Biochemist: The target is the phage PhiH1 repressor protein from Haloferacales, possibly just one domain of it: MTKSDDAILELLSECGIAIPPRAIAFNIQNVSRPTIDRRLPKLERAGLVSRYDDPQGYTEITDRGRAYLAGEVDADDIEDFEE

The starting nanobody, numbered sequentially along its chain, is: QVQLVESGGGLVQAGDSLRLSCAASGRTSSIVNMAWFRQAPGKEREFVAAIFWRGGFTYYADSVRGRFTISKDNAKNTVNLRMNSLKSEDTAIYYCAALDASSRGRFLLSGEGYYWGQGTQVTVSS

Predicted complex (target, then binder):
């Protein structure tokens, strides 16, 4: 987990719906669009977000992602998948 | 169960500014976001701007970015759209919309699952 990951998850938690990557990038000043594009697949593999194919690229936080932000998910379990 | 009332529409000249307001009433405690959409004659309805109720995050259509500003007043359950540098292509019926947390159709730009106001006409003459 990186600072960018936490920022992405916090934004998605505030939104409560699926939004496109452009909306994520627009609302997080210190995270670039290429960084978002790299991190979203990793967050999805960790089960912290859901990503949609139709409309493509829309992303929303999962219950596990909200639990992570609340400190209810062990970060060591997540970081084992990142390298 | 959410009622939305738009106000502030009218006839203005290109280059002018206009401020739209939308008051929400009824079961407002679970609103996720409020948005403005618009529909010009002969065109499909299009997304204009959204503001998220918690956090205040925003998003704008490319055609209005830099000219329009969406804002909210939590104390009054009101969302405003300040429209600067208006162009003739901004002529449309402007609809306020609100997404409830229980709604289906959970994509920001789709318009599905939103509660809708009756609309207010904005006409920009050259």
């Amino acid at each position: 987990m990186t600072k960018s990951d936490d920022a992405i998850l916090e934004l998605l938690s505030e939104c409560g719906i699926a939004i496109p990557p452009r909306a994520i990038a627009f609302n997080i000043q210190n995270v670039s669009r290429p960084t978002i594009d790299r991190r979203l697949p990793k967050l999805e593999r960790a089960g912290l977000v859901s990503r949609y194919d139709d409309p493509q690229g829309y992303t929303e936080i999962t219950d596990r992602g909200r639990a992570y932000l609340a400190g209810e998910v062990d970060a060591d379990d997540i970081e084992d998948f990142e390298e | 169960q959410v009622q939305l009332v738009e106000s502030g529409g009218g006839l203005v000249q290109a280059g002018d500014s206009l401020r739209l307001s939308c008051a929400a009433s009824g079961r407002t405690s679970s609103i996720v976001n409020m948005a403005w959409f618009r529909q010009a004659p002969g065109k499909e309805r299009e997304f204009v701007a959204a503001i998220f109720w918690r956090g205040g995050f925003t998003y704008y259509a490319d055609s209005v970015r830099g000219r329009f500003t969406i804002s909210k007043d939590n104390a009054k359950n009101t969302v405003n759209l300040r429209m600067n540098s208006l162009k003739s292509e901004d002529t449309a019926i402007y609809y306020c919309a609100a997404l409830d947390a229980s709604s289906r159709g959970r994509f920001l730009l789709s318009g599905e699952g939103y509660y809708w106001g009756q609309g207010t006409q904005v006409t920009v003459s050259s």

How does it sit?

Structural biologist: Every structure and binding effect here is computed, not measured. In CDR2, Phe52 rests on the target's Cys15 and Ile17, while Arg54, Phe57, Thr58 and Tyr59 meet helical residues from the target's Leu11 to Asn27. Framework residues add contacts to the target's Arg22 and Phe26. CDR3 lies along the target's Ile17–Ile19 loop and reaches its strand residues Tyr52 and Tyr58.

Biochemist: Consider arginine in place of Phe57 with aspartate in place of Phe107. Does that raise, lower or preserve binding?

Structural biologist: It lowers predicted binding sharply. Phe57 lies against the target's Leu11, Glu14 and Asn27, and Phe107 against its Ala18, Tyr52, Pro55 and Tyr58. Both rings give way to charges, and no reliable pose emerges.

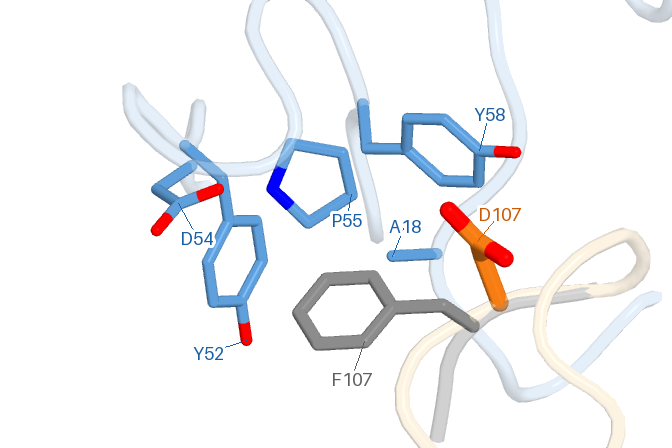
Aspartate in place of Phe107, overlaid on the starting pose near the target's Ala18, Tyr52, Pro55 and Tyr58, with the old side chain gray, the new orange and target residues blue. In every panel, a dashed line is a polar contact in that particular model; only those that persist from model to model count as bonds in the text.

Biochemist: Does threonine in place of Phe57, with phenylalanine in place of Leu108, compromise recognition?

Structural biologist: Yes, severely, by prediction. Leu108 nestles against the target's Ile17 and Ile19 and hydrogen-bonds backbone to backbone with its Ala18. A ring might crowd that spot, and threonine covers less than Phe57, but the variant's placement is too uncertain to tell.

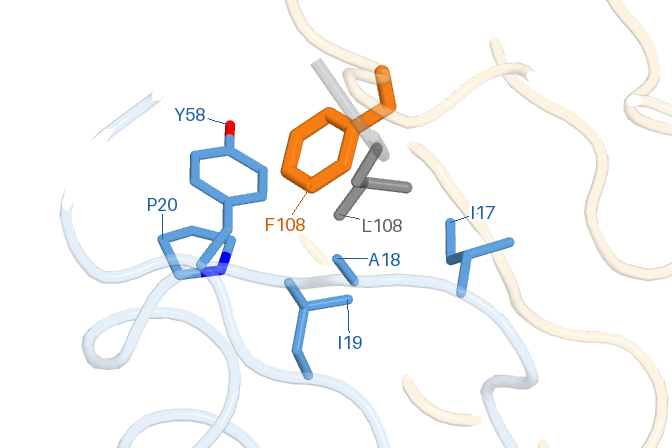
Phenylalanine in place of Leu108, overlaid on the starting pose beside the target's Ile17, Ala18 and Ile19.

Biochemist: With only lysine in place of Phe107, does the variant retain less affinity than the incumbent, our best design so far?

Structural biologist: Yes, far less is predicted, and no convincing pose remains. This isolates position 107. I infer that the target's patch of tyrosines, proline and alanine prefers a broad nonpolar ring to a flexible, charged chain.

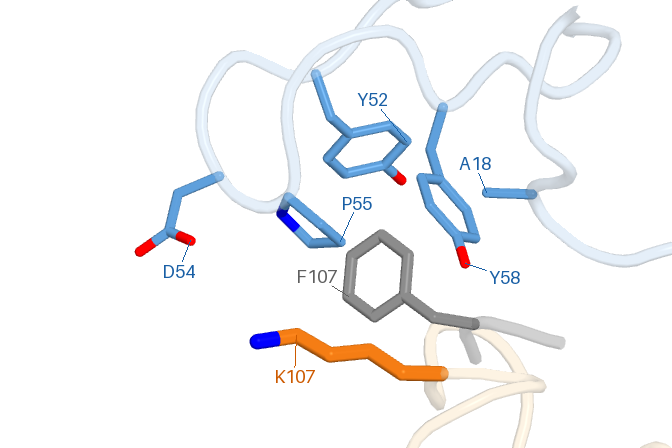
Lysine in place of Phe107, overlaid on the starting pose near the target's Tyr52, Pro55 and Tyr58.

Biochemist: Does leucine in place of Phe52 make the nanobody bind better?

Structural biologist: No, it is predicted to bind worse, with an uncertain pose. Leucine is still hydrophobic, so the fit against the target's Cys15 and Ile17 probably depends on the ring's size and flatness.

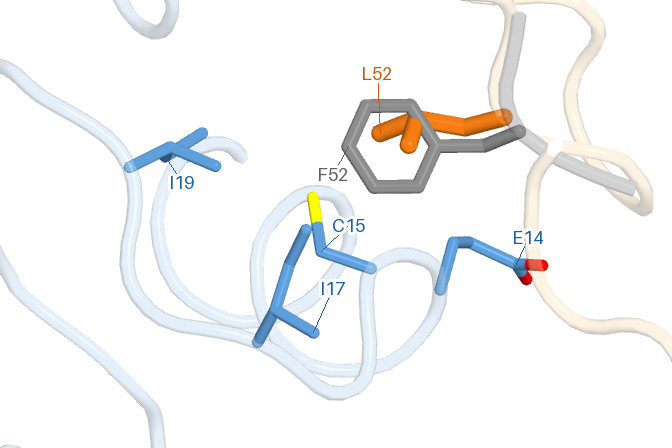
Leucine in place of Phe52, near the target's Cys15, Ile17 and Ile19.

Biochemist: What does isoleucine in place of Tyr59, with aspartate in place of Phe107, do to binding?

Structural biologist: It greatly weakens modelled binding, leaving no dependable pose. Tyr59 hydrogen-bonds to the target's Arg22 and leans on that residue and Ala23. Isoleucine lacks the hydroxyl, though the charge at 107 might alone explain the loss.

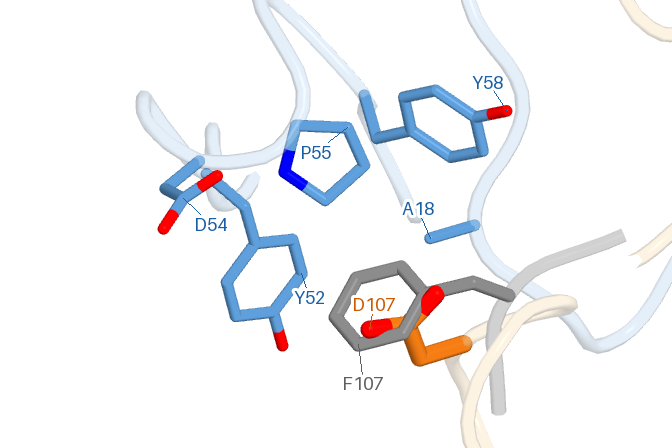
Aspartate in place of Phe107, near the target's Tyr52, Asp54, Pro55 and Tyr58.

Biochemist: Consider leucine in place of Phe57 and methionine in place of Leu108. Is binding raised, lowered or preserved?

Structural biologist: Lowered, in the prediction. Both stay nonpolar, yet the complex is poorly defined. Shape may matter against the target's Leu11 or its Ile17 and Ile19, but the two effects are inseparable.

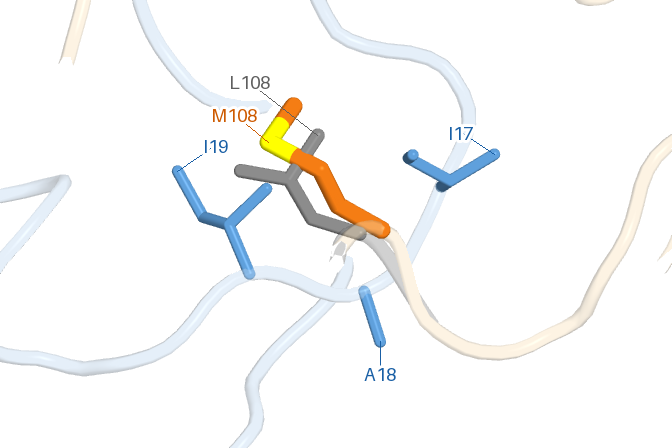
Methionine in place of Leu108, beside the target's Ile17, Ala18 and Ile19.

Biochemist: Does tryptophan in place of Arg106, with histidine in place of Phe107, compromise recognition?

Structural biologist: Yes, predicted recognition suffers heavily, and the pose is unresolved. Arg106 bonds to the target's Ala18 through backbone atoms, which tryptophan also has. Its bulk may interfere, or histidine may be too small and polar for Phe107's patch.

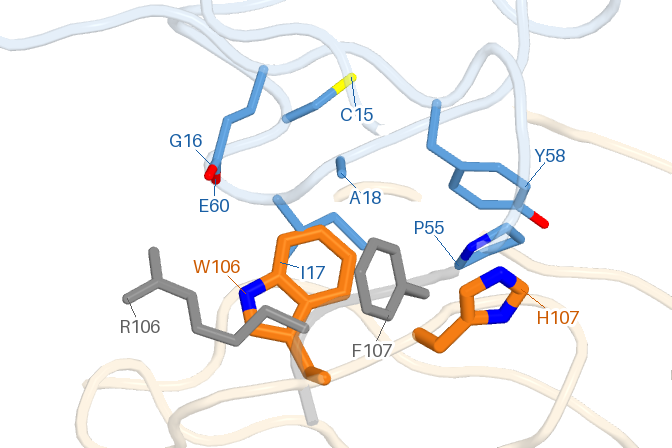
Tryptophan in place of Arg106 and histidine in place of Phe107, overlaid on the starting pose near the target's Ile17, Ala18, Pro55 and Tyr58.

Biochemist: Does the variant with isoleucine in place of Leu99 retain less affinity than the incumbent?

Structural biologist: No, it is predicted to hold more, and becomes the incumbent. Either side chain at this CDR3 position touches the target's Ile17. Branching nearer the backbone may improve the fit, though the unchanged contact does not show why.

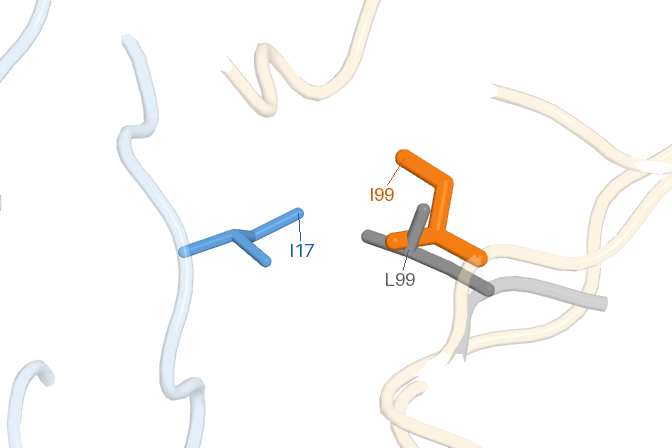
Isoleucine in place of Leu99, beside the target's Ile17.

Biochemist: Do leucine in place of Val32 and tyrosine in place of Phe57 improve binding?

Structural biologist: Yes, computed binding goes up, and both are carried forward. In CDR1, Val32 only grazes the target's Cys15, Gly16 and Ile17, whereas the longer leucine settles onto Ile17. Tyr57 keeps the ring's contacts with the target's Leu11, Glu14 and Asn27. Neither replacement can take sole credit.

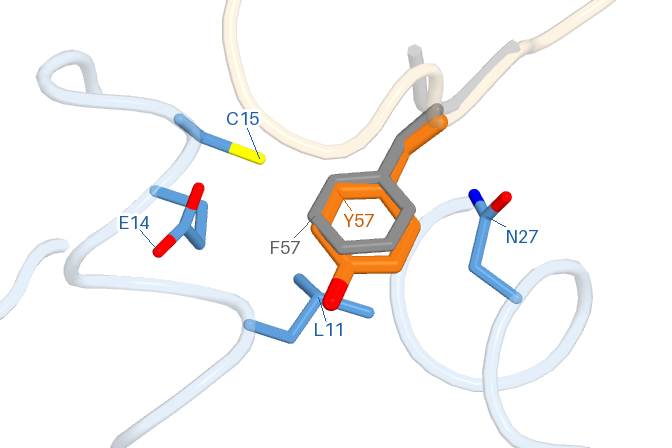
Tyrosine in place of Phe57, near the target's Leu11, Glu14 and Asn27.

Biochemist: What do methionine in place of Arg106 and valine in place of Phe107 do?

Structural biologist: They weaken predicted binding drastically, with no trustworthy pose. In this incumbent, Arg106 also touches the target's Ile17 and forms a salt bridge with its Glu60. Methionine cannot make that bridge, and valine probably covers too little of the neighboring patch.

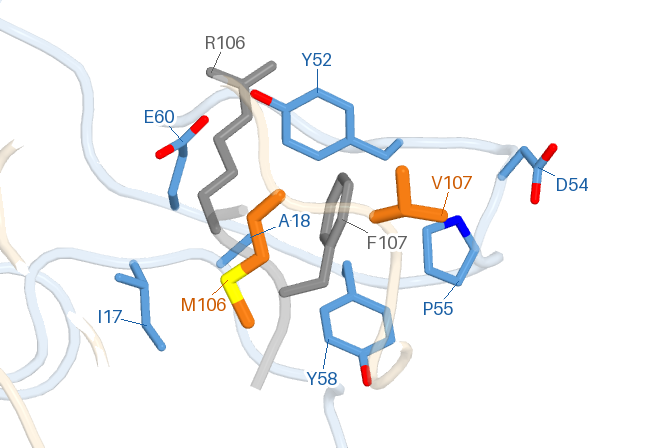
Methionine in place of Arg106 and valine in place of Phe107, overlaid on the incumbent's pose near the target's Ile17, Tyr52, Tyr58 and Glu60.

Biochemist: Consider alanine in place of Leu32 and proline in place of Tyr59. Does binding rise, fall or hold?

Structural biologist: It falls steeply in the model, and placement becomes unreliable. Alanine may not reach the target's Ile17. Proline removes the tyrosine that meets the target's Arg22, Ala23 and now Phe26, and could also distort the backbone.

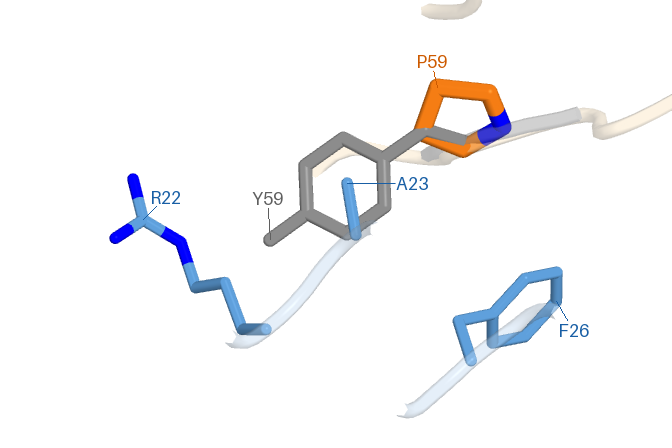
Proline in place of Tyr59, overlaid on the incumbent's pose near the target's Arg22, Ala23 and Phe26.

Biochemist: Does isoleucine in place of Leu108, with phenylalanine in place of Leu109, compromise recognition?

Structural biologist: Yes, a large loss is predicted, without a settled pose. Leu109 rests on the target's Tyr58 and hydrogen-bonds to it through the backbone. Altered branching at 108 or extra bulk at 109 could disturb this closely fitted stretch.

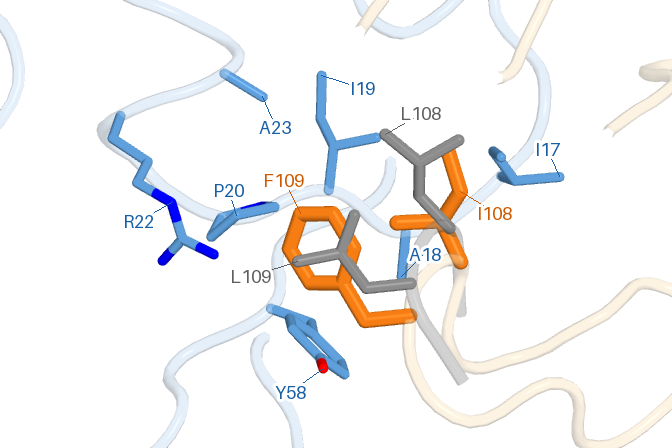
Isoleucine in place of Leu108 and phenylalanine in place of Leu109, near the target's Ile17, Ile19, Pro20 and Tyr58.

Biochemist: With tyrosine in place of Phe52 and isoleucine in place of Leu108, does this trial retain less affinity?

Structural biologist: Yes, much less is expected, and the pose is doubtful. Phe52 now touches the target's Cys15, Ile17 and Ile19, a nonpolar setting where a hydroxyl might lack a partner. But isoleucine at 108 appears in the previous loss too, so either could be responsible.

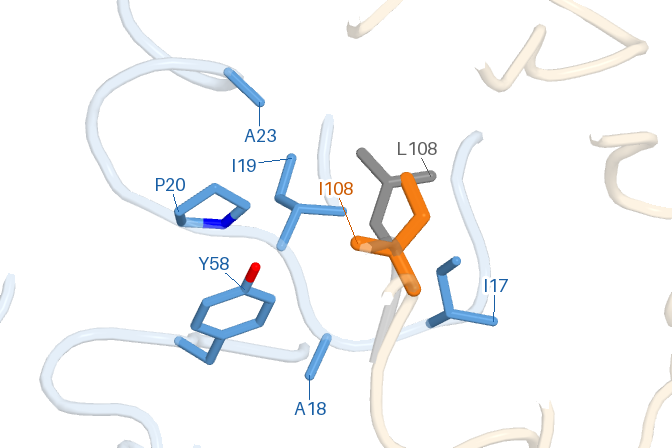
Isoleucine in place of Leu108, beside the target's Ile17, Ala18 and Ile19.

Biochemist: Do histidine in place of Tyr57 and methionine in place of Arg106 give better binding?

Structural biologist: No, predicted binding is far worse, with no clear docking position. Histidine offers the target's Leu11 a smaller, more polar ring, while methionine again forfeits the charge facing its Glu60. Both could contribute.

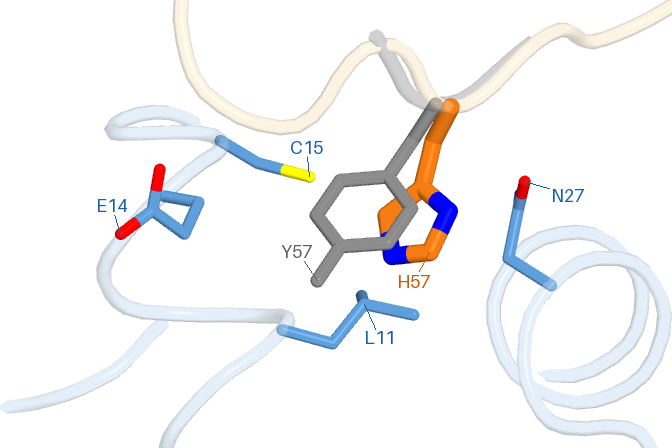
Histidine in place of Tyr57, overlaid on the incumbent's pose near the target's Leu11, Glu14 and Asn27.

Biochemist: What do serine in place of Ala101 and proline in place of Gly111 do to binding?

Structural biologist: They strengthen predicted binding, giving a new incumbent. Neither CDR3 position touches the target consistently, before or after, so contacts do not explain it. Proline might stiffen the loop, but that is conjecture.

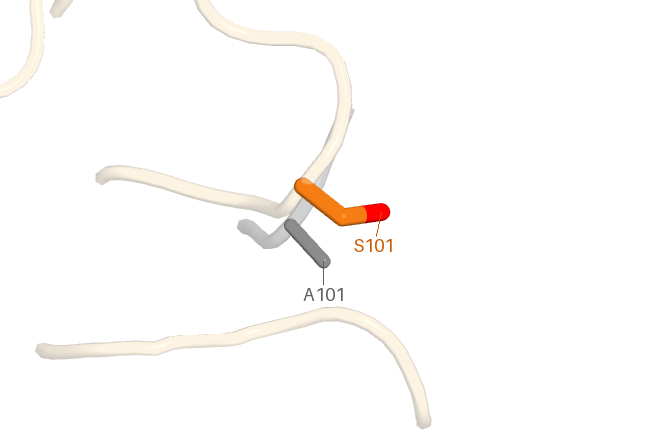
Serine in place of Ala101, with no target residue close enough to draw.

Biochemist: Consider phenylalanine in place of Asn33 and lysine in place of Arg54. Do they raise, lower or preserve binding?

Structural biologist: They lower computed binding substantially. Lys54 touches the target's Glu14, as arginine does. Phe33 presses on the target's Ile17, which Asn33 only brushes, but Leu32 and Phe52 lose that residue, and Phe52 also loses the target's Ile19. The added ring seems to displace established packing, though it is not tested alone.

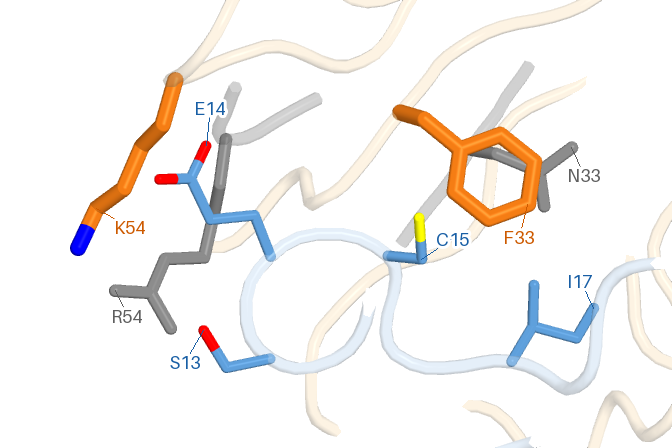
Phenylalanine in place of Asn33 and lysine in place of Arg54, near the target's Glu14, Cys15 and Ile17.

Biochemist: Does glycine in place of Thr58, with asparagine in place of Leu109, compromise recognition?

Structural biologist: Yes, markedly in the prediction, and no credible pose appears. Glycine may loosen the backbone that hydrogen-bonds to the target's Asn27. Asparagine puts a polar group where Leu109 now covers the target's Pro20 and Tyr58.

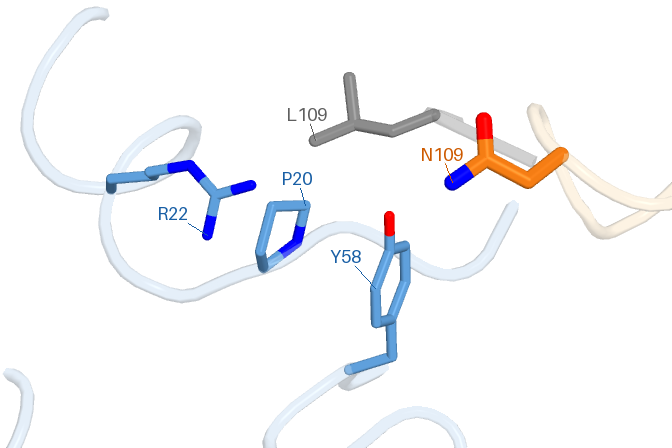
Asparagine in place of Leu109, overlaid on the incumbent's pose near the target's Pro20 and Tyr58.

Biochemist: Does the variant with asparagine in place of Arg54 retain less affinity?

Structural biologist: No, predicted affinity is about the same, and the incumbent stays. Both residues touch the target's Glu14. The starting design has a salt bridge there, but positive charge appears dispensable in this incumbent.

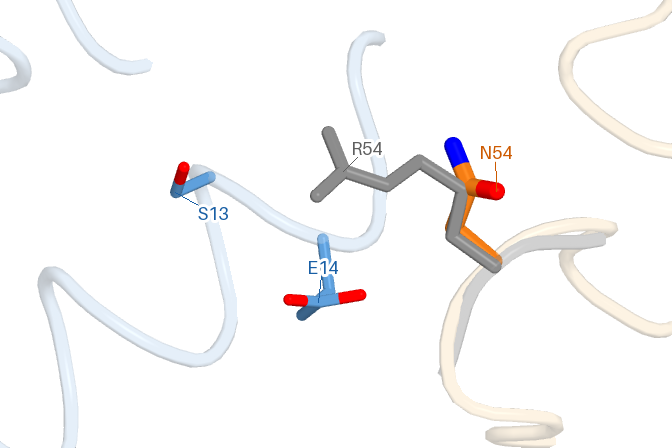
Asparagine in place of Arg54, beside the target's Ser13 and Glu14.

Biochemist: Do lysine in place of Gly105 and valine in place of Ser110 make it bind better?

Structural biologist: Yes, modelled binding goes up, and both are kept. Ser110 skims the target's Tyr58, whereas valine sits against its Pro55, plausibly extending CDR3's nonpolar footprint. Position 105 makes no lasting contact either way, but could still contribute. The gain comes despite the binder's Arg54 now lying near the target's like-charged Arg66.

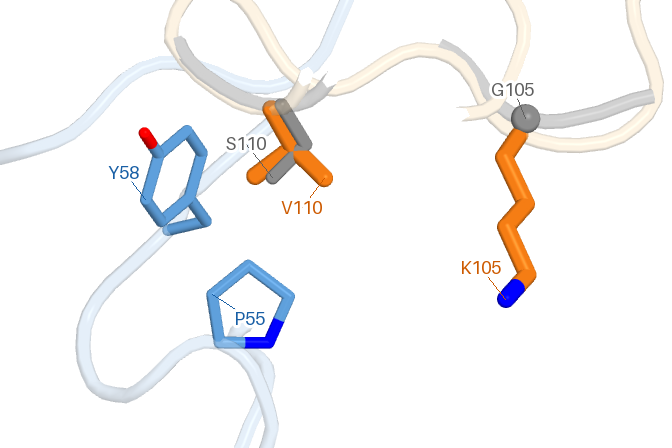
Lysine in place of Gly105 and valine in place of Ser110, with the target's Pro55 and Tyr58.

Biochemist: Which design is best overall?

Structural biologist: That one, with a confidently modelled interface and predicted binding far above the start. It carries Leu32, Tyr57, Ile99, Ser101, Lys105, Val110 and Pro111.

Its sequence is: QVQLVESGGGLVQAGDSLRLSCAASGRTSSILNMAWFRQAPGKEREFVAAIFWRGGYTYYADSVRGRFTISKDNAKNTVNLRMNSLKSEDTAIYYCAAIDSSSRKRFLLVPEGYYWGQGTQVTVSS

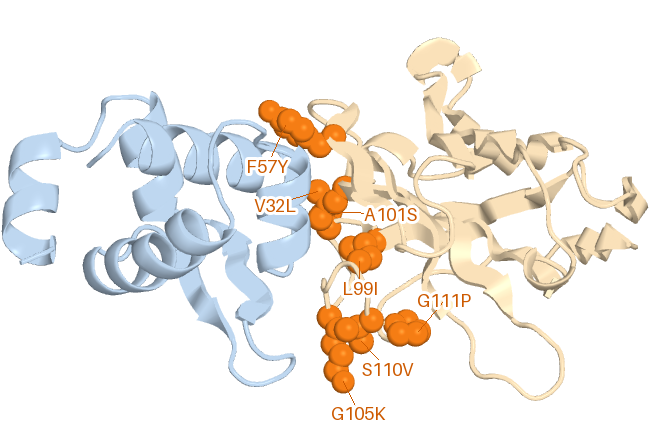
The final complex, with the target pale blue, the binder pale orange and side chains that differ from the start as orange spheres.

Biochemist: So what does this target want from a binder?

Structural biologist: The predictions favor fitted nonpolar side chains around the target's Ile17, supplied by the binder's Leu32, Phe52, Ile99 and Leu108. They favor phenylalanine at 107, with Leu109 and Val110 alongside, over the target's Pro55 and Tyr58. The best design also keeps backbone hydrogen bonds from Arg106 and Leu108 to the target's Ala18, and tyrosines at 57 and 59 against the helical surface. Position 54 tolerates losing its charge.

The clearest things to avoid are lysine at 107 and leucine at 52. Paired replacements also caution against other substitutes at 107, reshaping 108 or 109, losing Arg106 or the six-membered rings at 57 and 59, and crowding position 33, though their individual costs remain unknown.